Mutating an antibody Fv against a Legionella DUF2188 protein

The target was a DUF2188 domain-containing protein from Legionella, possibly just one domain of it: MNTNDYHVVPNNKIGGSDVKREQASRASRHFETQQKAIDAARKMSRRERTELFIHGMDGKILRRDSHGHDPVSSKG

The site comprised strand residues H7, V9, P10, K20, F53, H55 and R64, and loop residues D5, N12, K13, E22, A24 and M57 through I61.

The starting Fv was: VH: QVQLVQSGAEVKKPGSSVKVSCKASGGSVRKLATSWVRQAPGQGLEWMGRIIPVFDMTNYAQKFQGRVTITADESTSTAYMELSSLRSEDTAVYYCASHDALNRGLTTFKEIWGQGTMVTVSS VL: DIQMTQSPSSLSASVGDRVTITCRASQGISYELAWYQQKPGKAPKLLIYDASRLATGVPSRFSGSGSGTDFTFTISSLQPEDIATYYCQQYYSGSWTFGGGTKVEIK

Folding the sequences together gives this model.
């Protein structure tokens, strides 16, 4: 499945975090805190039914939020 | 199957700069984490830095901060390492090595290495 | 930077021997440690990652163990083609570091 997953990445130059789309080269939004970046990215990934990945300072994936594949409660 | 092909050997004078290329054939450099590692003759491995183009992230070893610049050109699928103010102790083989920056825990970890580029710094 | 102290610096063993190499990190690195093999004139080759997991296509005679600061790499039965220098490498921090290497020879 070709997805445009969302990534929350620290901004080492100015602090805070950016929201980046995997397939879009310049679709980046800066937020002053990681939590604000996560909140914004979660809304976007839910709407598009894609995954959200949260990264550490070295680029490692720290957390995954699988909105596109979250089977939480549909028909159970 | 991605392969890393590096530029050819170079001979440089002290005080000059060298820029080594690392082309990712059969794939894109954008979603790779590409590191540069050097090895002086008879010595061990020394990590210099890493670029992750999809995240606009670069990291450098403290020893090389201020002298090394690592870049990538997505249109040619090529990573570059430039080392300035060269000294004789910079004589080494320079390697690039890459792995999938978006490894989502789905496959066995896989790392590929370029063939190495000899850089000789002499007067 | 996290320092990796690898020992021994060299060893000599017979074909079929069990070979053990150790690596100590200057601080805890969890299990984020790799082992590499390098033959003269060649690029390093990844053997073990995450302290104990074999990379693709690596023979099962190679193994790794440990976590935190103390790590061990083992060749259960040394073969002639295993003559090489072996390196540990931590990737716990964003600034990776290699151990000093262990040269393995057949006596």
């Amino acid at each position: 499945m070709n997805t445009n997953d969302y990534h929350v990445v620290p901004n080492n130059k100015i602090g805070g975090s950016d929201v980046k789309r995997e397939q879009a080269s310049r679709a980046s939004r800066h937020f002053e805190t990681q939590q604000k970046a996560i909140d914004a990215a979660r809304k976007m990934s839910r709407r598009e039914r894609t995954e959200l990945f949260i990264h550490g300072m070295d680029g490692k994936i720290l957390r995954r939020d699988s909105h596109g594949h979250d089977p939480v409660s549909s028909k159970g | 199957q991605v392969q890393l092909v590096q530029s050819g050997a170079e001979v440089k004078k002290p005080g000059s700069s060298v820029k080594v290329s690392c082309k990712a054939s059969g794939g894109s450099v954008r979603k790779l984490a590409t590191s540069w590692v050097r090895q002086a003759p008879g010595q061990g491995l020394e990590w210099m830095g890493r670029i992750i183009p999809v995240f606009d992230m670069t990291n450098y070893a403290q020893k090389f901060q201020g002298r090394v610049t690592i870049t990538a050109d997505e249109s040619t699928s090529t990573a570059y390492m430039e080392l300035s103010s060269l000294r004789s102790e910079d004589t080494a083989v320079y390697y690039c090595a890459s792995h999938d920056a978006l490894n989502r825990g789905l496959t066995t970890f896989k790392e590929i290495w370029g063939q190495g580029t000899m850089v000789t710094v002499s007067s | 930077d996290i320092q990796m102290t690898q020992s021994p610096s060299s060893l000599s063993a017979s074909v079929g021997d069990r070979v053990t190499i150790t690596c100590r990190a200057s601080q805890g690195i969890s299990y984020e440690l790799a082992w590499y093999q390098q033959k003269p004139g060649k690029a390093p080759k990844l053997l073990i990652y995450d302290a104990s997991r074999l990379a693709t296509g690596v023979p099962s005679r190679f193994s790794g163990s440990g976590s935190g600061t103390d790590f061990t790499f083992t060749i259960s039965s040394l073969q002639p083609e295993d003559i090489a220098t072996y390196y540990c490498q931590q990737y716990y921090s964003g600034s990776w570091t290699f151990g000093g290497g262990t040269k393995v020879e057949i006596k």

All structures and binding outcomes here were computed, not measured. Antibody residues carry VH or VL and are numbered sequentially along each chain; unprefixed residues are the target's. Each round mutated the parent, the best design so far, and was compared with it. The starting Fv had no reliable pose, so its contacts were unknown.

Round 1 made VH M57->A in CDR-H2. This appeared detrimental to predicted binding. Trimming the flexible, hydrophobic side chain left the pose unresolved, with no contacts to explain the drop.

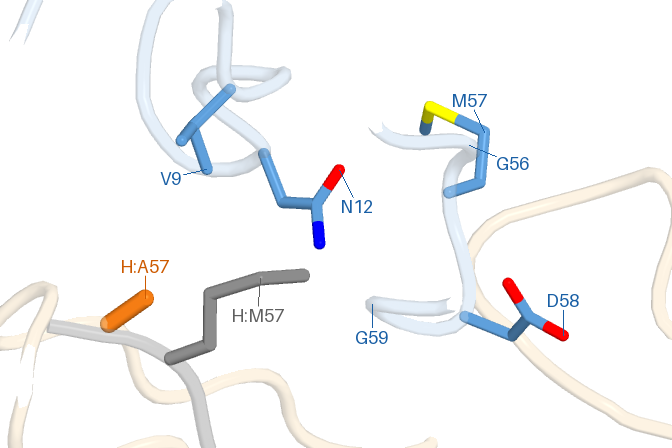
VH M57->A with target V9, N12 and G56 through G59, showing the old side chain in gray, the new in orange and target residues in blue. In every panel, a dashed line is a polar contact in that particular model; some don't hold up in repeat predictions, and the text doesn't count them.

Round 2 combined VH L102->S in CDR-H3 with VL Y91->D and VL S93->E in CDR-L3. Predicted binding went down. The set exchanged hydrophobic bulk for polarity and negative charge, but the pose stayed uncertain and no single mutation could be blamed.

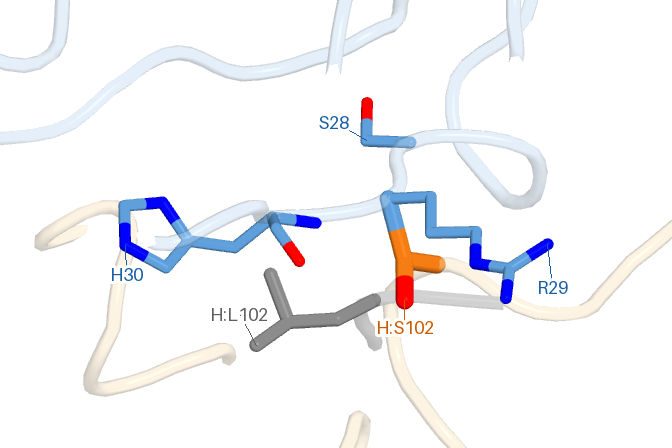
VH L102->S with target S28, R29 and H30, the old binder overlaid on the new pose.

Round 3 made VH K31->S in CDR-H1, VH F55->T in CDR-H2 and VH L102->Y. On a quick pass, these seemed to hurt modelled binding. All three introduced hydroxyl groups, and no dependable pose emerged.

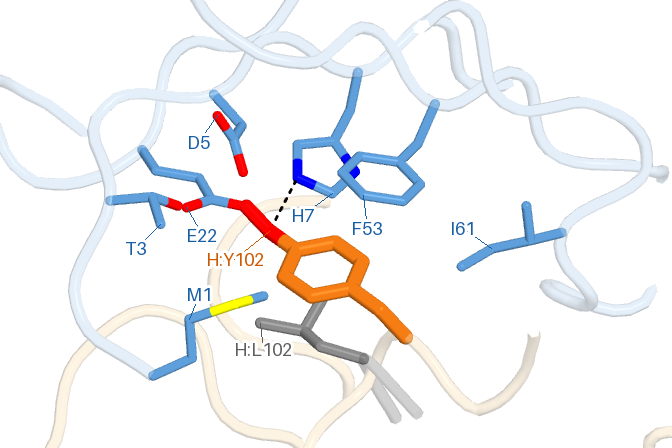
VH L102->Y with target M1, T3, D5, H7, E22, F53 and I61.

Round 4 tried VH L102->V alone. For this variant, the expected strength of binding shrank. Valine is hydrophobic too but has less reach, which may have mattered, though there was no firm pose to check.

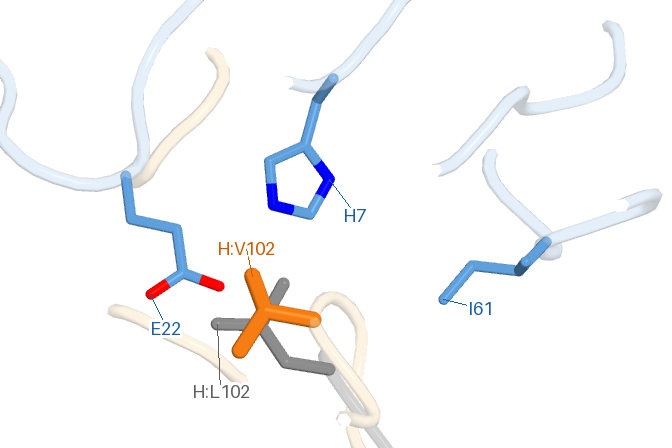
VH L102->V with target H7, E22 and I61.

Round 5 made VH N59->L in CDR-H2. It appeared inconsequential for predicted binding and was not kept. Swapping an amide for a similarly sized hydrocarbon did not settle the pose.

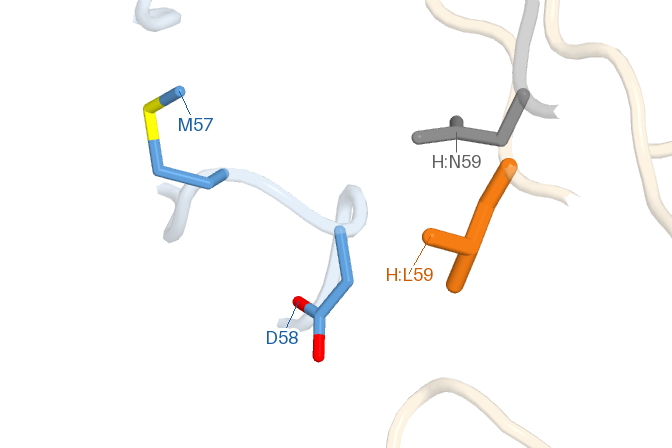
VH N59->L with target M57 and D58.

Round 6 added a ring hydroxyl with VH F55->Y. Computed binding went down. The placement remained too uncertain to say why.

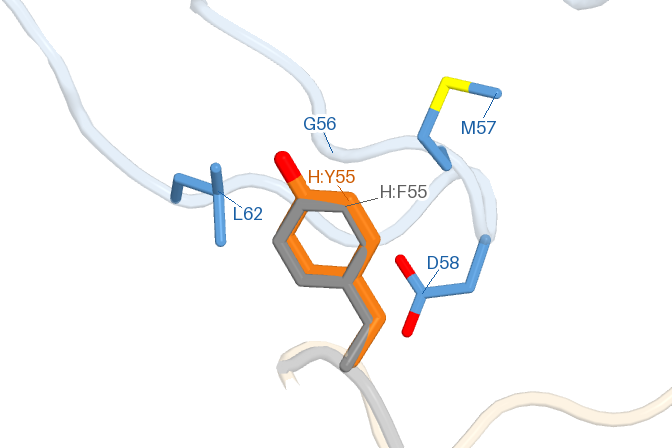
VH F55->Y with target G56, M57, D58 and L62, the old binder overlaid on the new pose.

Round 7 combined VH R30->D in CDR-H1 with VH I52->H and VH F55->V in CDR-H2. The set seemed to hurt predicted binding. It reversed a charge and removed hydrophobic surface, but yielded no trustworthy contacts to interpret.

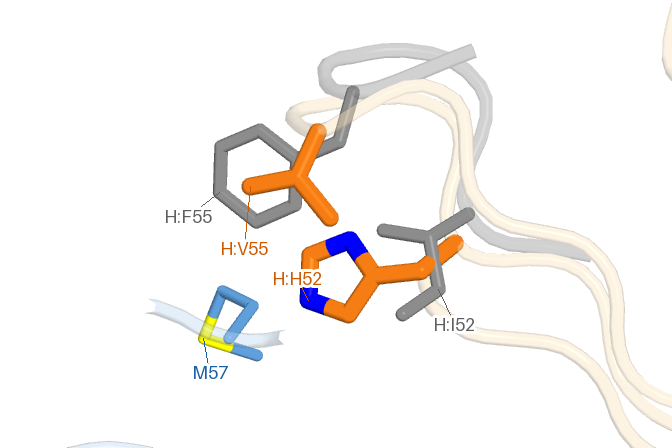
VH F55->V and VH I52->H with target M57, the old binder overlaid on the new pose.

Round 8 made VH A101->V in CDR-H3, VL E32->Q in CDR-L1 and VL Y91->S. Predicted binding grew greatly, and this variant became the parent. A credible pose now appeared: VH V101 rested on G59, VL S91 lay against D58, and VL Q32 grazed L62. Valine may have covered the surface that glycine leaves open, while serine made room for the D58 loop. The three mutations were not separated, so the credit was shared.

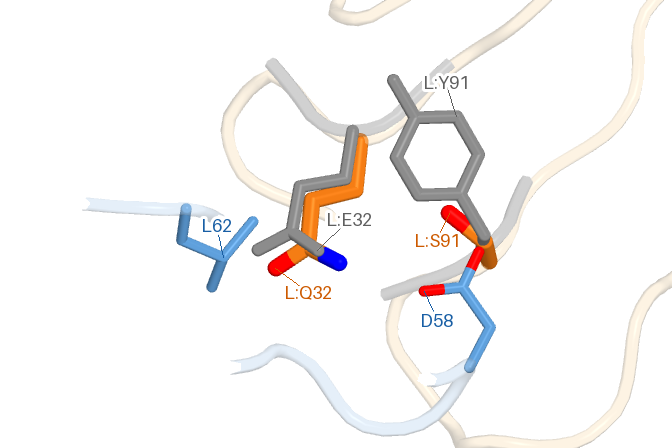
VL Y91->S and VL E32->Q with target D58 and L62, the old binder overlaid on the new pose.

Round 9 made VH V101->I, enlarging the residue on G59. It appeared detrimental to modelled binding. Isoleucine kept G59 and reached H55, VL Q32 settled against L62, and VL W96 gained packing and a hydrogen bond with D58. These added contacts did not explain the loss; possibly the larger side chain fitted less comfortably.

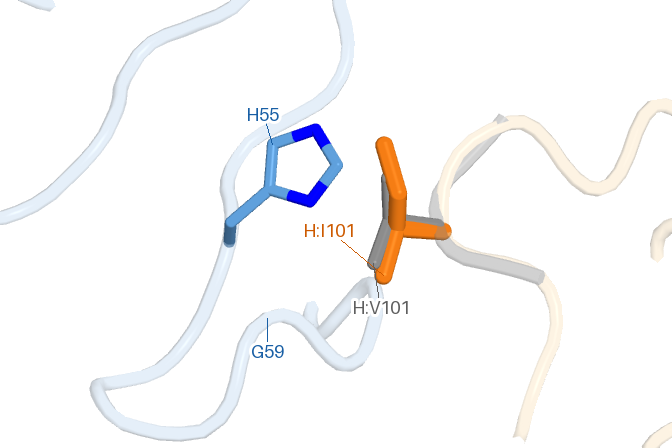
VH V101->I with target H55 and G59.

Round 10 combined VH F55->E, VH N103->G in CDR-H3 and VL D50->P in CDR-L2. VH F55 had packed against H7, V9, K20 and H55, with a backbone hydrogen bond to K20. VH N103 had brushed I61 and R64, and VL D50 had formed a salt bridge with K60. Predicted binding went down sharply, and the pose became unreliable. Losing the ring, losing the salt bridge or altering loop flexibility could each have contributed.

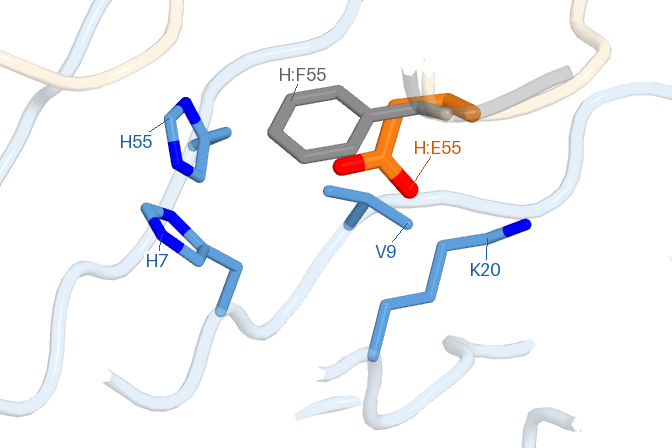
VH F55->E with target H7, V9, K20 and H55, the variant overlaid on the earlier pose.

Round 11 made VH F55->A alone, removing the ring from that same strand patch. It seemed to hurt computed binding severely. No convincing pose survived, suggesting that the ring anchored the Fv against the two histidines, V9 and the hydrocarbon stem of K20.

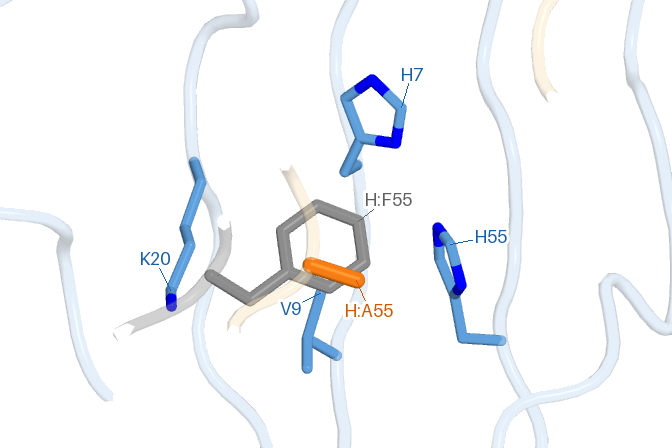
VH F55->A with target H7, V9, K20 and H55.

Round 12 combined VH H99->R in CDR-H3, VH V101->M and VL S91->N. VH H99 had lain against K60 and hydrogen-bonded to its backbone, while the other two touched G59 and D58, respectively. The expected strength of binding shrank. VH M101 covered G59 and K60, and VL N91 added a hydrogen bond to D58, but VH R99 held no stable contact. Arginine may have been repelled by K60, though its effect was not isolated.

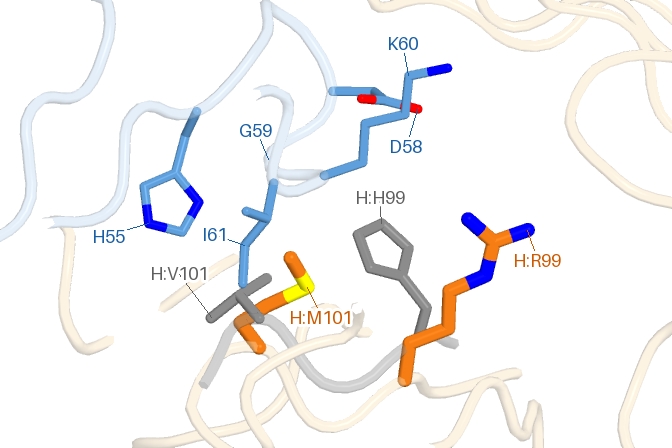
VH V101->M and VH H99->R with target H55, D58, G59, K60 and I61.

Round 13 made VH F55->D, VH H99->T and VH V101->S, replacing the residues on the strand patch, K60 and G59. The set appeared highly detrimental to predicted binding, and the pose was lost. Small polar side chains probably could not supply the packing; given round 11, losing the phenyl ring alone might have sufficed.

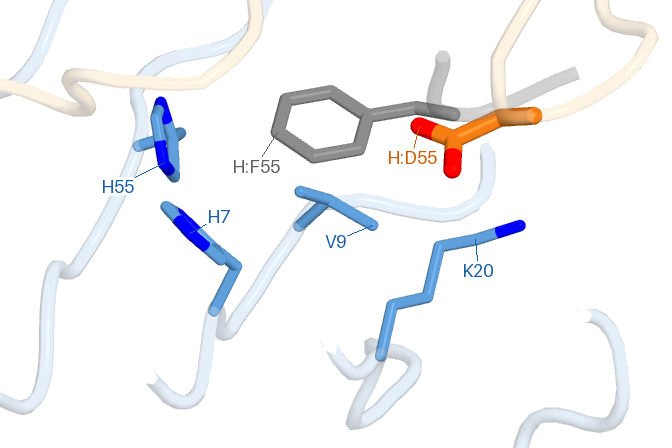
VH F55->D with target H7, V9, K20 and H55, the variant overlaid on the earlier pose.

Round 14 made VH H99->Y, changing the residue that met the side chain and backbone of K60. Modelled binding went up, and this became the parent. Tyrosine still lay along K60 but hydrogen-bonded to the backbone of D58 instead, while VH N59 lost its packing on N12. The longer, neutral aromatic probably suited the lysine's stem while reaching another backbone partner.

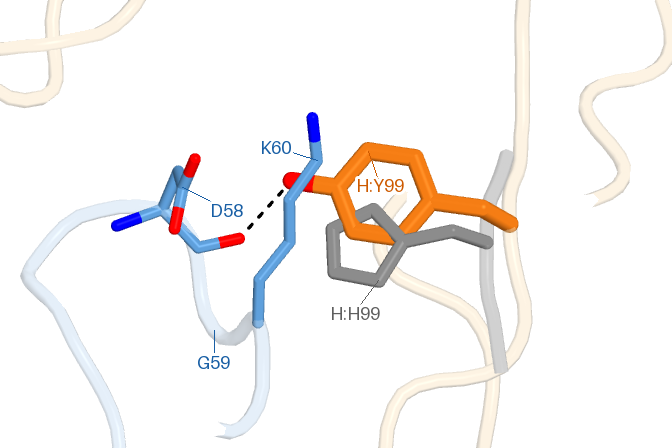
VH H99->Y with target D58, G59 and K60.

Round 15 made VH F109->Y in CDR-H3, at another ring resting on K60. It seemed neutral for predicted binding, so the parent stayed. Tyrosine kept that contact and added no hydrogen bond to the target, suggesting that the ring did the work.

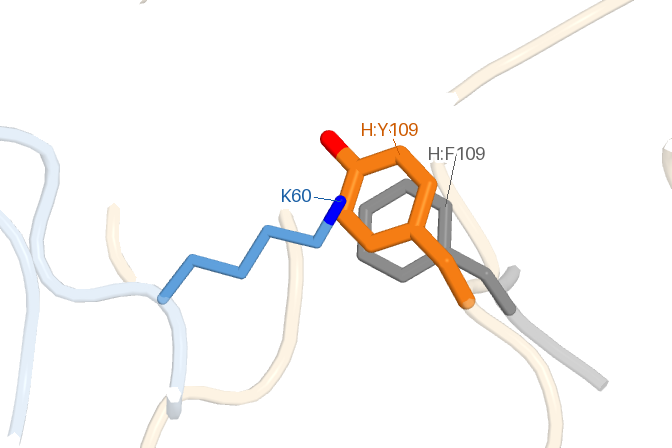
VH F109->Y with target K60.

Round 16 made VH R104->K in CDR-H3. The arginine had formed salt bridges with D5 and E22 and leaned on F53. The computed strength of binding grew, and the mutation was carried forward. Lysine preserved those contacts and added a backbone hydrogen bond to R64. Its slimmer tip may have let the loop sit more favorably.

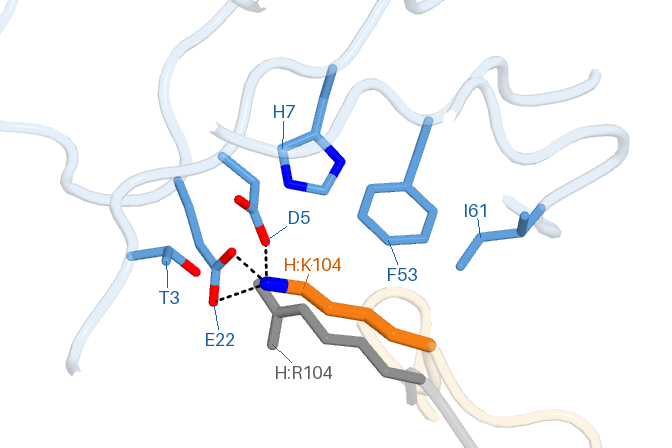
VH R104->K with target T3, D5, H7, E22, F53 and I61.

Round 17 revisited VH F55->Y, now with the phenylalanine seated on H7, V9, K20 and H55. It appeared strongly detrimental to predicted binding. Tyrosine hydrogen-bonded to H7 and H55, and VL W96 to D58, but packing on H7 and the backbone bond to K20 disappeared. The hydroxyl may have displaced the ring, costing more than the new bonds returned.

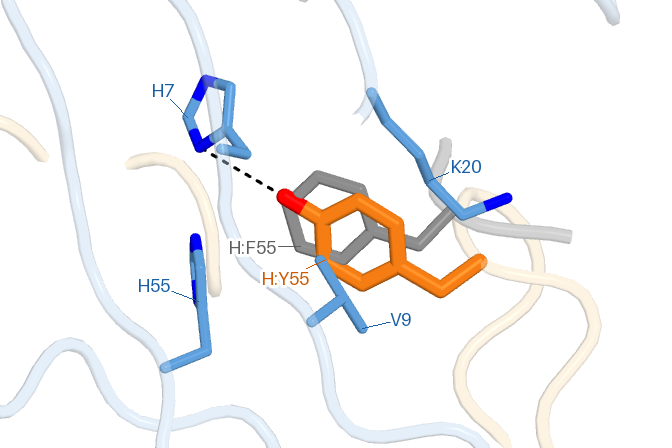
VH F55->Y with target H7, V9, K20 and H55.

The best design came from round 16 and carried VH H99->Y, VH A101->V, VH R104->K, VL E32->Q and VL Y91->S. Its predicted binding far exceeded the starting Fv's, with moderate confidence in the interface.

Its sequence was: VH: QVQLVQSGAEVKKPGSSVKVSCKASGGSVRKLATSWVRQAPGQGLEWMGRIIPVFDMTNYAQKFQGRVTITADESTSTAYMELSSLRSEDTAVYYCASYDVLNKGLTTFKEIWGQGTMVTVSS VL: DIQMTQSPSSLSASVGDRVTITCRASQGISYQLAWYQQKPGKAPKLLIYDASRLATGVPSRFSGSGSGTDFTFTISSLQPEDIATYYCQQSYSGSWTFGGGTKVEIK

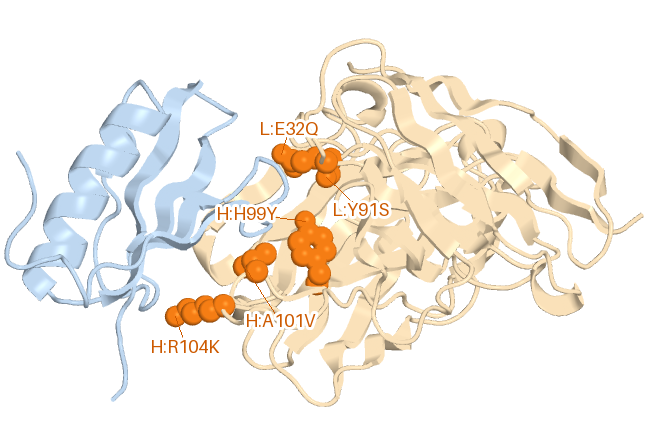
The final complex, with the target pale blue, the binder pale orange and side chains that differ from the start as orange spheres.

Overall, the predictions favored three anchors. The patch of H7, V9, K20 and H55 wanted phenylalanine at VH 55. The acidic pair D5 and E22 suited a positive charge at VH 104, with lysine preferred to arginine. The M57 to K60 loop suited tyrosine at VH 99, either tested aromatic at VH 109, compact valine at VH 101 and serine at VL 91, which hydrogen-bonded to D58 in the final model. In support, VH R50 met the M57 backbone and D58, VH M57 rested on V9, VH N59 hydrogen-bonded to N12, and VH L102 lay against E22.

The predictions argued against shrinking or hydroxylating VH F55, enlarging VH V101 and shortening VH M57 or VH L102. Less certainly, they disfavored a positive charge facing K60. Extra contacts alone did not guarantee better predicted binding.